Engineer: The target is a PRD domain-containing protein from Peribacillus simplex. The site mixes greasy side chains with charges and exposed loop backbone, so how does an antibody Fv cover the first while satisfying the rest?

Target sequence: MKAMLELNHKEVKQIILKSDDEEKCREILNRLQLFITENEMQPTDVQWLSLVSHVSAMVDRSVNGEVIQGFHASLFSEVSHASIEMAEKVCGWITRLHEDEKYLLSIHFENIKNNKQ

Starting binder: VH: DVQLQESGPSLVKPSQTLSLTCSVTGDSDLPVIWSWIRKFPGNRLEYMGYVTYFGKAGYNPSLKSRISITRDTSKNQYYLDLNSVTTEDTATYYCANINLDYWGQGTLVTVSA VL: DIVLTQSPATLSVTPGNSVSLSCRASQSVDNRLHWYQQKSHESPRLLIKFASTRESGIPSRFSGSGSGTDFTLSINSVETEDFGMYFCQQNYQKLLTFGGGTKLEIK

A model of the two together, with the target as the first chain:
Amino acid sequence: MKAMLELNHKEVKQIILKSDDEEKCREILNRLQLFITENEMQPTDVQWLSLVSHVSAMVDRSVNGEVIQGFHASLFSEVSHASIEMAEKVCGWITRLHEDEKYLLSIHFENIKNNKQ
Amino acid sequence: DVQLQESGPSLVKPSQTLSLTCSVTGDSDLPVIWSWIRKFPGNRLEYMGYVTYFGKAGYNPSLKSRISITRDTSKNQYYLDLNSVTTEDTATYYCANINLDYWGQGTLVTVSA
Amino acid sequence: DIVLTQSPATLSVTPGNSVSLSCRASQSVDNRLHWYQQKSHESPRLLIKFASTRESGIPSRFSGSGSGTDFTLSINSVETEDFGMYFCQQNYQKLLTFGGGTKLEIK
């Protein structure tokens, strides 16, 4: 089992340093790393960095009070229920997110799920 | 942080296929659903359709059998093909993300004999 | 599909005066109605999202109101850079539609 890049890795550290709230970003990413491991998911390095970047942006939106424009949920009908459920749980860790944030995030989990066929 | 650029021919003859490319650059924290929109000479905007990261497309019913929207994720490019064009397809064509908050600069396509 | 009807088609105003632009939807779109500005030779620019929320960087003289089927974009003290086309757009349904536009021009 290949380990994910640690939070001290150069590229992950840069994402955290650019965040609007480093301490909250690090806390959420630590939870995310444990969540990925607990769900036996194996992202590639590229998938992990993309997920980290996206979740960091979600934390920034929460901190700044910014809200995504939303969209029709049927645009995500190809995403599995399991991936949406995982995304919903992660969104629940962060306050003041638009309800449609789970759909954007779910694409990351669906992509990782598809690694194994 | 996202930049979109439309490219393709500026002149297409009636009955031919109009083919355009949208090239997307910038941060990887991007929405993964992309759209094509066109603006007619009378300032009317028409949403043409979308393609998802997983390759599923959805189209405006008015264009249904003539339109194809596809993508190449390795090149971060999105494509519009509009078949059997007429002079009424003369418009400025835009690519944009699904939320329509990032737009390309637009490319004018004239359909003329 | 949801038809958005904008009125008036053209609105002439002297800079410094205030105006209101109307958008009516053929069925309820809740608050999923958005306003765009397009000046000559430019791409559309998002002004107002969710009927009333100003996009970052948009001047406070722009405001939006309404819900359901009737929506209004207000511009207090119109400035010369405000002239151009204004469109409403709904994303309540998967098929996005735009209004026919209102041209804001100098009186």
């Amino acid at each position: 089992m290949k380990a994910m890049l640690e939070l001290n890795h150069k590229e992950v550290k840069q994402i955290i340093l650019k965040s609007d709230d480093e301490e909250k970003c690090r806390e959420i990413l630590n939870r995310l790393q444990l969540f990925i491991t607990e769900n036996e998911m194996q992202p590639t390095d590229v998938q992990w960095l993309s997920l980290v970047s996206h979740v960091s942006a979600m934390v920034d939106r929460s901190v700044n009070g910014e809200v995504i424009q939303g969209f029709h949920a049927s645009l995500f009908s190809e995403v599995s229920h399991a991936s949406i459920e995982m995304a919903e749980k992660v969104c629940g860790w962060i306050t003041r997110l638009h309800e449609d944030e789970k759909y954007l995030l779910s694409i990351h989990f669906e992509n990782i799920k598809n690694n194994k066929q | 942080d996202v930049q979109l650029q439309e490219s393709g021919p500026s002149l297409v003859k009636p009955s031919q296929t109009l083919s355009l490319t949208c090239s997307v650059t910038g941060d990887s924290d991007l929405p993964v659903i992309w759209s094509w929109i066109r603006k007619f000479p009378g300032n009317r905007l028409e949403y043409m359709g979308y393609v998802t990261y997983f390759g599923k497309a959805g189209y405006n019913p008015s264009l249904k059998s003539r339109i194809s929207i596809t993508r190449d994720t390795s090149k971060n490019q999105y494509y519009l093909d509009l078949n059997s064009v007429t002079t009424e397809d003369t418009a400025t064509y835009y690519c944009a993300n699904i939320n329509l908050d990032y737009w390309g600069q637009g490319t004018l396509v004239t359909v003329s004999a | 599909d949801i038809v958005l009807t904008q009125s008036p088609a053209t609105l002439s105003v002297t800079p410094g005066n205030s105006v209101s632009l109307s958008c009516r939807a053929s069925q309820s779109v809740d608050n999923r109605l958005h306003w765009y500005q397009q000046k000559s030779h430019e791409s559309p620019r998002l002004l107002i999202k969710f009927a009333s929320t100003r996009e970052s960087g948009i001047p406070s003289r722009f405001s939006g109101s309404g819900s359901g089927t009737d929506f209004t974009l207000s511009i207090n003290s119109v400035e010369t850079e405000d002239f151009g086309m204004y469109f409403c757009q709904q994303n309540y349904q998967k098929l996005l539609t735009f209004g026919g536009g209102t041209k804001l021009e100098i009186k």

Analyst: Every structure and outcome here is a model's prediction, untested by experiment. H: and L: mark the binder's heavy and light chains, numbered sequentially along each, and unprefixed residues are the target's. Initially, the heavy chain meets L75, F76, E78 and the helix bearing I107, while the light chain lies along the loop from V67 to H72.

Engineer: If the binder carried H:F54→Y/L:F50→Y/L:Y92→R, would its binding get stronger?

Analyst: No, it is predicted to weaken. H:F54 in CDR-H2 rests on E78, I107 and E110, L:F50 in CDR-L2 on I68 and Q69, and L:Y92 in CDR-L3 grazes H72. The variant has no reliable placement. Hydroxyls may be awkward on those packed rings, but the new charge could also be responsible.

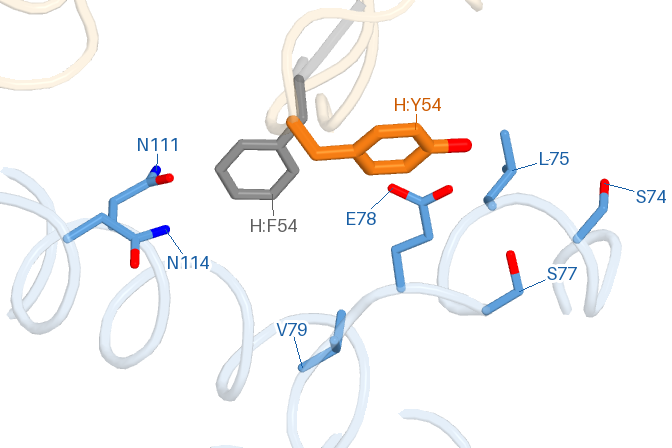
H:F54→Y near E78, V79 and N111, with the old side chain gray, the new one orange and target residues blue. These views use one predicted model apiece and draw its polar contacts as dashes; the text goes by what most predictions agree on, which may be fewer bonds.

Engineer: Say we engineered H:Y50→M/H:F54→K into the binder. Gain, loss, or no real change?

Analyst: A predicted loss. Both CDR-H2 rings go, including H:Y50 against L75, and the docking becomes uncertain. Lysine might seem suited to E78 and E110, but flexible chains probably replace broad aromatic surfaces poorly.

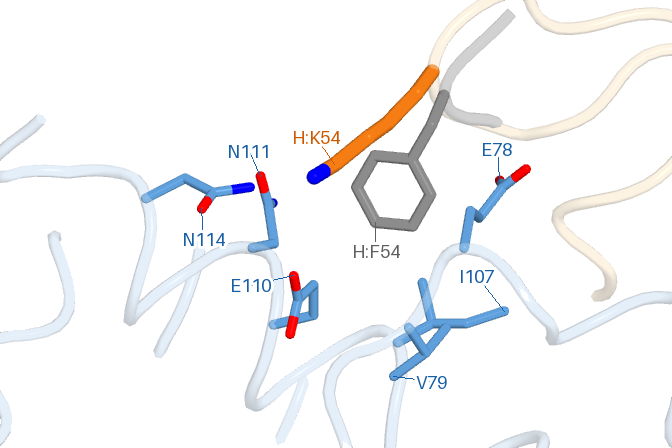
H:F54→K, overlaid on the earlier design's pose, near E78, I107 and E110.

Engineer: What's L:R32→M likely to do to binding?

Analyst: Likely diminish it. This CDR-L1 arginine hydrogen-bonds to the F71 backbone and forms a salt bridge with D100. Methionine can do neither, which plausibly explains why no dependable pose emerges.

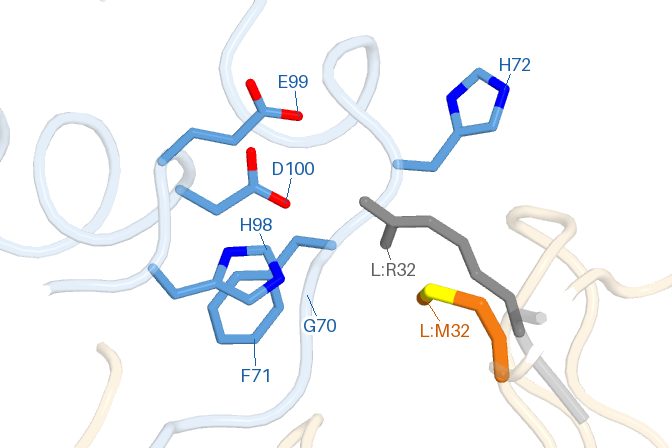
L:R32→M beside F71 and D100.

Engineer: Would H:Y53→D/H:I98→M make binding stronger?

Analyst: No, the prediction is weaker binding. H:Y53 in CDR-H2 lies against N111, and H:I98 in CDR-H3 against L75. The new arrangement is unresolved. Aspartate sacrifices a ring and brings negative charge toward the helix carrying E110, though methionine may share the blame.

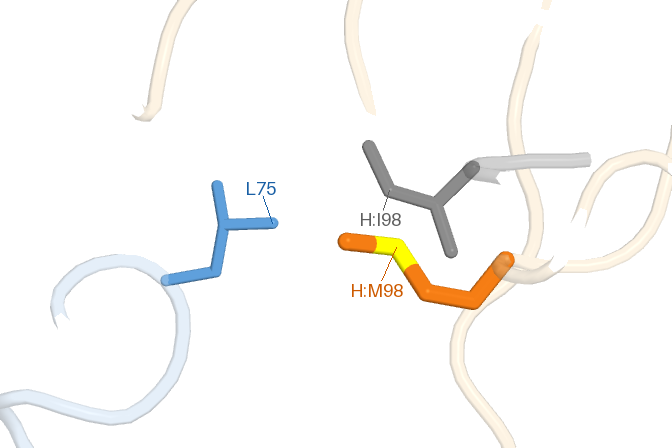
H:I98→M next to L75.

Engineer: Say we put in L:K49→R. Gain, loss, or no real change?

Analyst: Loss, by the prediction. This framework lysine donates a hydrogen bond to the V67 backbone and leans on Q69. Arginine keeps the charge, yet the complex cannot be placed with confidence. Its bulkier tip may fit poorly.

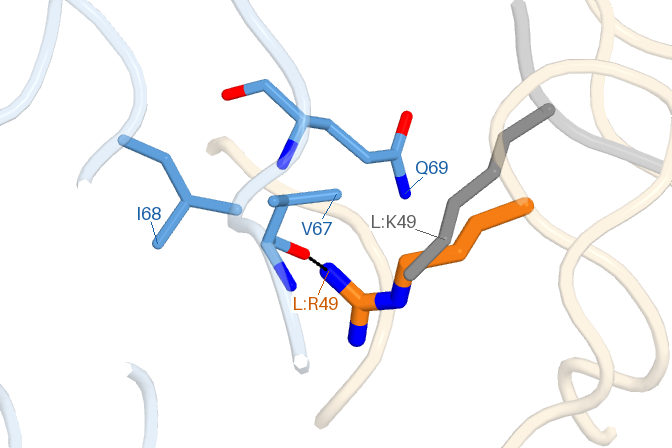
L:K49→R alongside V67, I68 and Q69.

Engineer: What's H:W34→L/H:N99→L likely to do?

Analyst: Likely enhance binding, so this becomes the working design. In CDR-H3, H:L99 keeps asparagine's backbone hydrogen bond to Q69, while its side chain packs against I68 and F71 instead of Q69. Covering those nonpolar residues is a plausible benefit. Position H:34 in CDR-H1 has no lasting target contact either way, but could contribute indirectly.

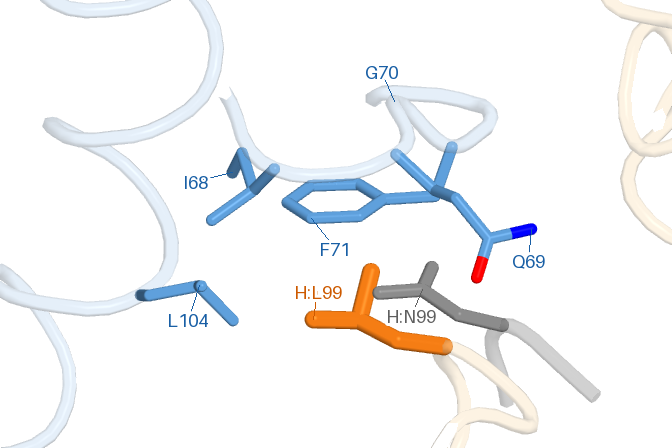
H:N99→L among I68, Q69 and F71.

Engineer: If that design carried H:S28→T/L:N91→S, would binding get stronger?

Analyst: No, it is expected to weaken instead. In CDR-H1, H:S28 sits against S50, whereas the branched threonine only brushes S53. In CDR-L3, serine preserves the hydrogen bond from L:N91 to the G70 backbone. The visible loss is thus at H:28, although neither substitution is isolated.

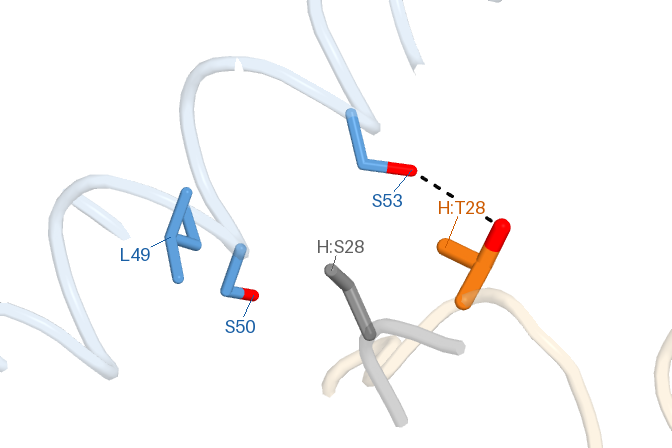
H:S28→T near S50 and S53.

Engineer: Say we engineered in H:D27→R/H:Y50→E/H:F54→L. Gain or loss, if anything?

Analyst: A computed loss. Reversing the charge at H:27 in CDR-H1 trades a salt bridge with K18 for a hydrogen bond to S53. H:E50 still reaches L75, but puts an acid against a greasy side chain. H:L54 retains only E110, giving up E78, V79 and I107. Any of these could cost.

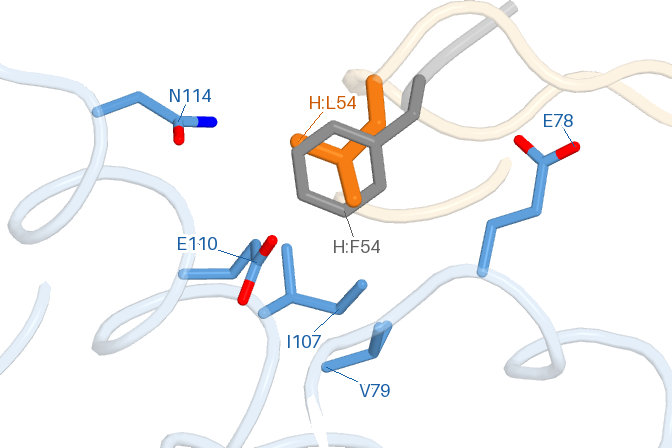
H:F54→L among E78, V79, I107 and E110.

Engineer: What's H:Y50→D/H:G55→N/L:N91→Q likely to do?

Analyst: Likely diminish binding sharply. No credible pose remains, so the reasons are conjecture. Aspartate removes the ring covering L75, and glutamine may overshoot the G70 backbone. H:G55 has no steady target contact, but glycine may help CDR-H2 turn.

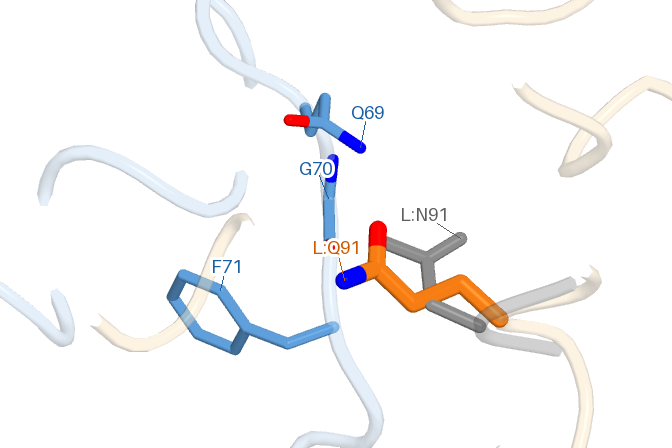
L:N91→Q, superimposed on the earlier design's pose, beside Q69, G70 and F71.

Engineer: Would binding get stronger with H:I98→V/H:L99→Y?

Analyst: No, the model has it weakening, with the binder's position left unsettled. Valine shortens the side chain that meets L75, while tyrosine may crowd the space leucine fills beside I68 and F71.

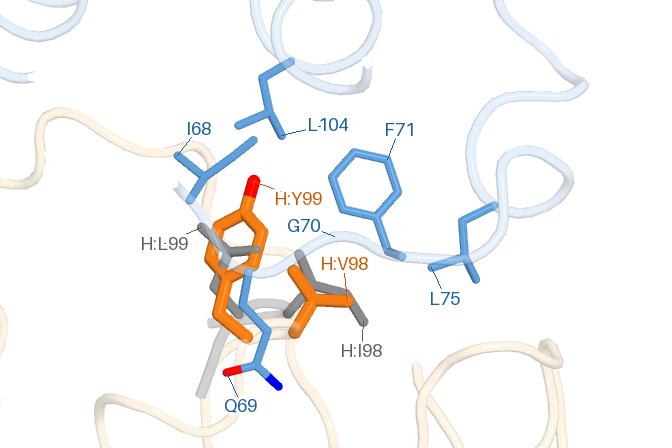
H:I98→V/H:L99→Y with I68, F71 and L75.

Engineer: Say we made H:I98→Y alone. Gain, loss, or no real change?

Analyst: A large predicted gain, and it joins the working design. Isoleucine packs against L75, but tyrosine spans both L75 and F71, suggesting that a broad ring suits this nonpolar patch. H:I33 in CDR-H1 also gains F71, H:L99 gains G70, and the L:N91 backbone hydrogen-bonds to H72. That apparently outweighs losing the H:D27 salt bridge, the L:K49 bond to V67 and L:H34 packing on Q69.

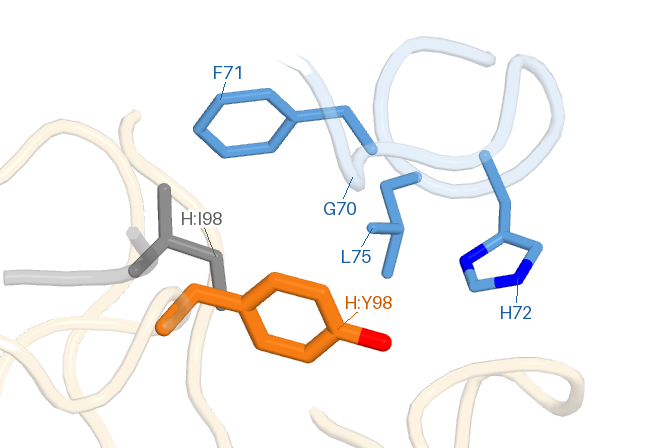
H:I98→Y beside F71, H72 and L75.

Engineer: What's H:Y50→N/H:Y98→H/L:F50→M likely to do from there?

Analyst: Likely diminish binding a great deal. H:N50 hardly reaches L75, and H:H98 keeps L75 but loses F71. L:M50 meets Q69 as phenylalanine does. Other contacts with Q69 return, but H:I33 loses F71, and H:V32 loses F76 and L104. Smaller, more polar residues seem to leave the patch poorly covered.

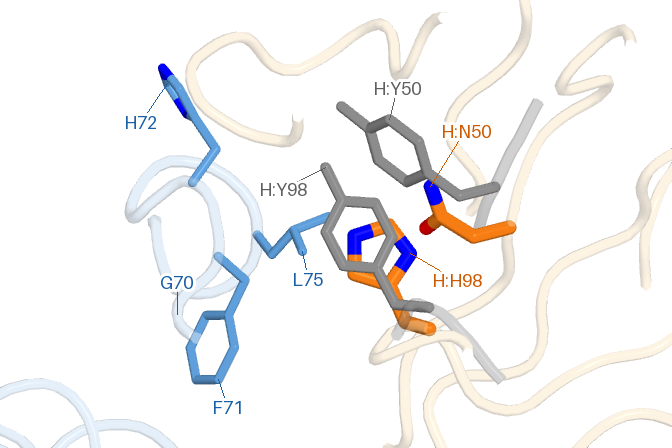
H:Y50→N/H:Y98→H around F71 and L75.

Engineer: If the binder carried L:Q93→K, would it bind more strongly?

Analyst: No, predicted binding stays about the same, and the working design keeps glutamine. Either residue only skims H72 from CDR-L3, so the added charge probably has little to act on.

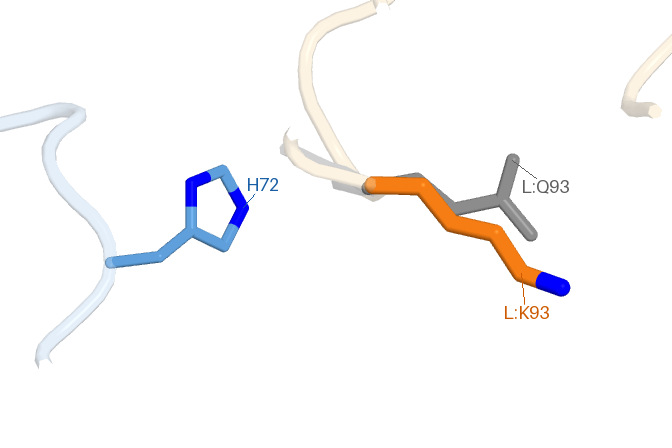
L:Q93→K near H72.

Engineer: Say we introduced H:Y98→V. Gain, loss, or no real change?

Analyst: A large loss is predicted. Valine scarcely reaches F71 or L75, and H:V32 and H:I33 lose packing too. L:R32 recovers its bonds to the F71 backbone and D100, without rescuing the variant. This lone substitution suggests that H:98 needs reach as well as hydrophobicity.

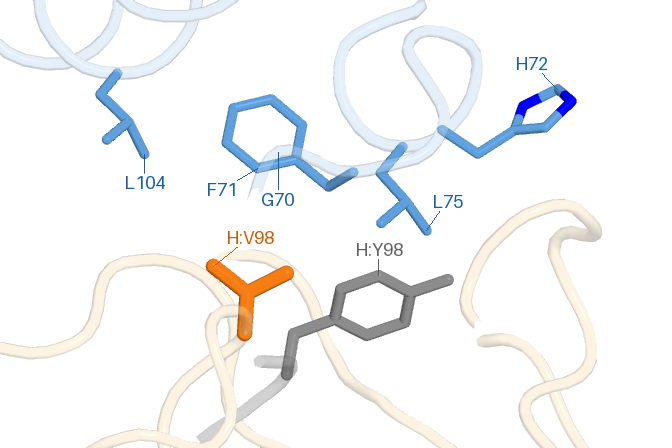
H:Y98→V facing F71 and L75.

Engineer: What's H:P31→A/H:T52→R/L:K94→E likely to do?

Analyst: Likely enhance binding, and all three enter the working design. In CDR-H2, H:T52 hydrogen-bonds to E78. The longer arginine instead bonds to S77 and the S74 backbone while lying against L75. In CDR-L3, L:E94 keeps lysine's packing on H72 and L75 and its bond to S74. H:31 in CDR-H1 makes no steady contact before or after.

Nearby, H:D29 gains a hydrogen bond to H108 and H:L99 packs on Q69, while H:V32 loses F76, L104 and I107. Arginine's added contacts are an attractive explanation, but the credit cannot be divided.

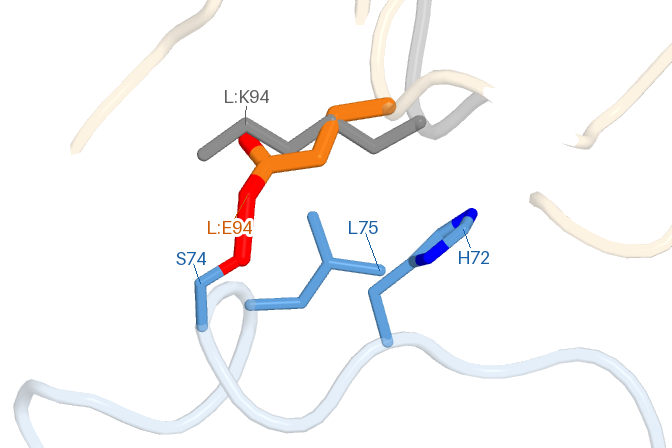
L:K94→E next to H72, S74 and L75.

Engineer: Would H:F54→M/H:Y98→N strengthen binding?

Analyst: No, it is predicted to weaken greatly, and the binder shifts. Methionine keeps E78 but loses V79, I107 and E110. Asparagine swaps packing on F71, H72 and L75 for a hydrogen bond to the G70 backbone. H:I33 also loses F71 and F76. New polar contacts from H:D27 and H:Y53 appear unable to replace that buried surface.

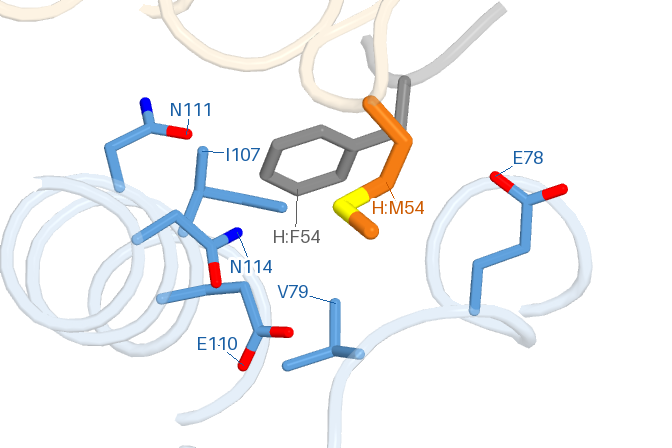
H:F54→M among E78, V79, I107 and E110.

Engineer: Say we engineered in H:K56→R/L:N91→S/L:Q93→K. Gain, loss, or no real change?

Analyst: No real change is expected, so the working design stands. In CDR-H2, H:R56 packs on E78 where lysine makes a backbone hydrogen bond. L:S91 loses the bond to G70 but keeps its backbone bond to H72, and L:K93 remains peripheral. These differences may be minor or may cancel.

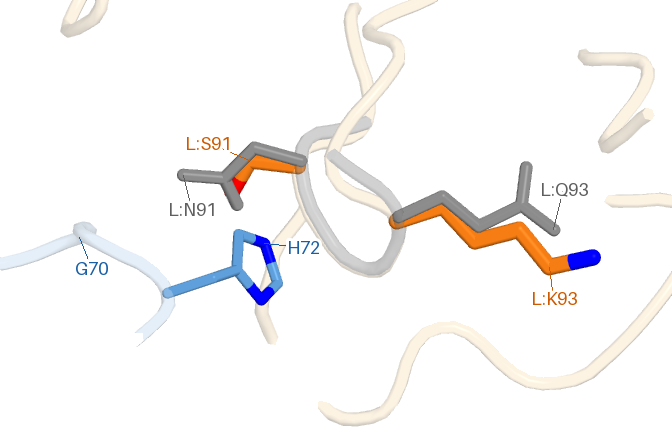
L:N91→S/L:Q93→K near G70 and H72.

Engineer: What's H:D29→G/H:L30→I/H:Y53→N likely to do?

Analyst: Likely diminish binding. In CDR-H1, H:D29 packs against and hydrogen-bonds to the target histidines H54 and H108, whereas glycine merely grazes L104. H:I30 loses leucine's faint contact with R61 and I68. H:N53 keeps I107 but loses tyrosine's packing and hydrogen bond at N111, although H:F54 now touches that residue. The lost polar anchors are the probable cost.

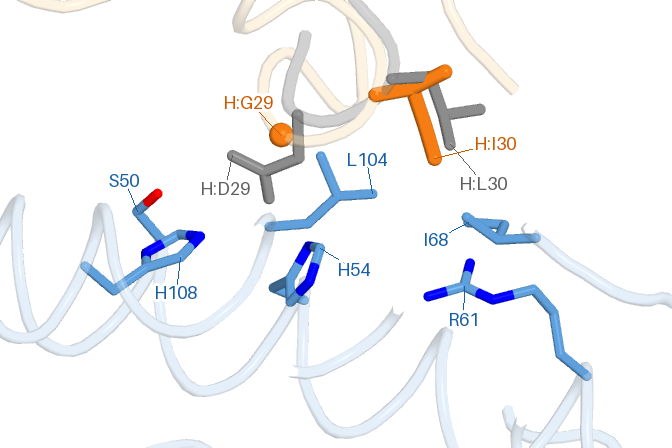
H:D29→G/H:L30→I near H54, R61, L104 and H108.

Engineer: Which design comes out best overall?

Analyst: The one carrying H:P31→A/H:W34→L/H:T52→R/H:I98→Y/H:N99→L/L:K94→E. It is predicted to bind far better than the start, with a confidently modelled interface.

Its sequence: VH: DVQLQESGPSLVKPSQTLSLTCSVTGDSDLAVILSWIRKFPGNRLEYMGYVRYFGKAGYNPSLKSRISITRDTSKNQYYLDLNSVTTEDTATYYCANYLLDYWGQGTLVTVSA VL: DIVLTQSPATLSVTPGNSVSLSCRASQSVDNRLHWYQQKSHESPRLLIKFASTRESGIPSRFSGSGSGTDFTLSINSVETEDFGMYFCQQNYQELLTFGGGTKLEIK

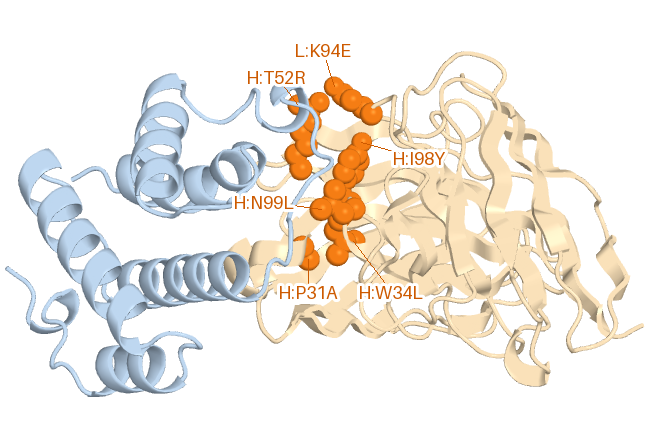
The whole final complex, with the target pale blue, the binder pale orange and side chains that differ from the start as orange spheres.

Engineer: So what does this target want from a binder?

Analyst: The predictions favor broad coverage of F71 and L75. Tyrosine at H:98 has the clearest support, with H:I33, H:Y50 and H:L99 packing around it. They also favor keeping aromatics at H:53 and H:54 against the I107 helix, although those positions and H:50 change only alongside others.

Around that core, they favor polar groups with specific partners: H:D29 for the target's H54 and H108, H:R52 for S74 and S77, L:E94 for S74, and L:R32 for the backbone around G70 and F71. L:93 tolerates glutamine or lysine.

They argue against shrinking H:98, replacing the CDR-H2 rings with charged or smaller residues, removing the charge at L:32, and assuming that a conservative swap such as L:K49→R is harmless.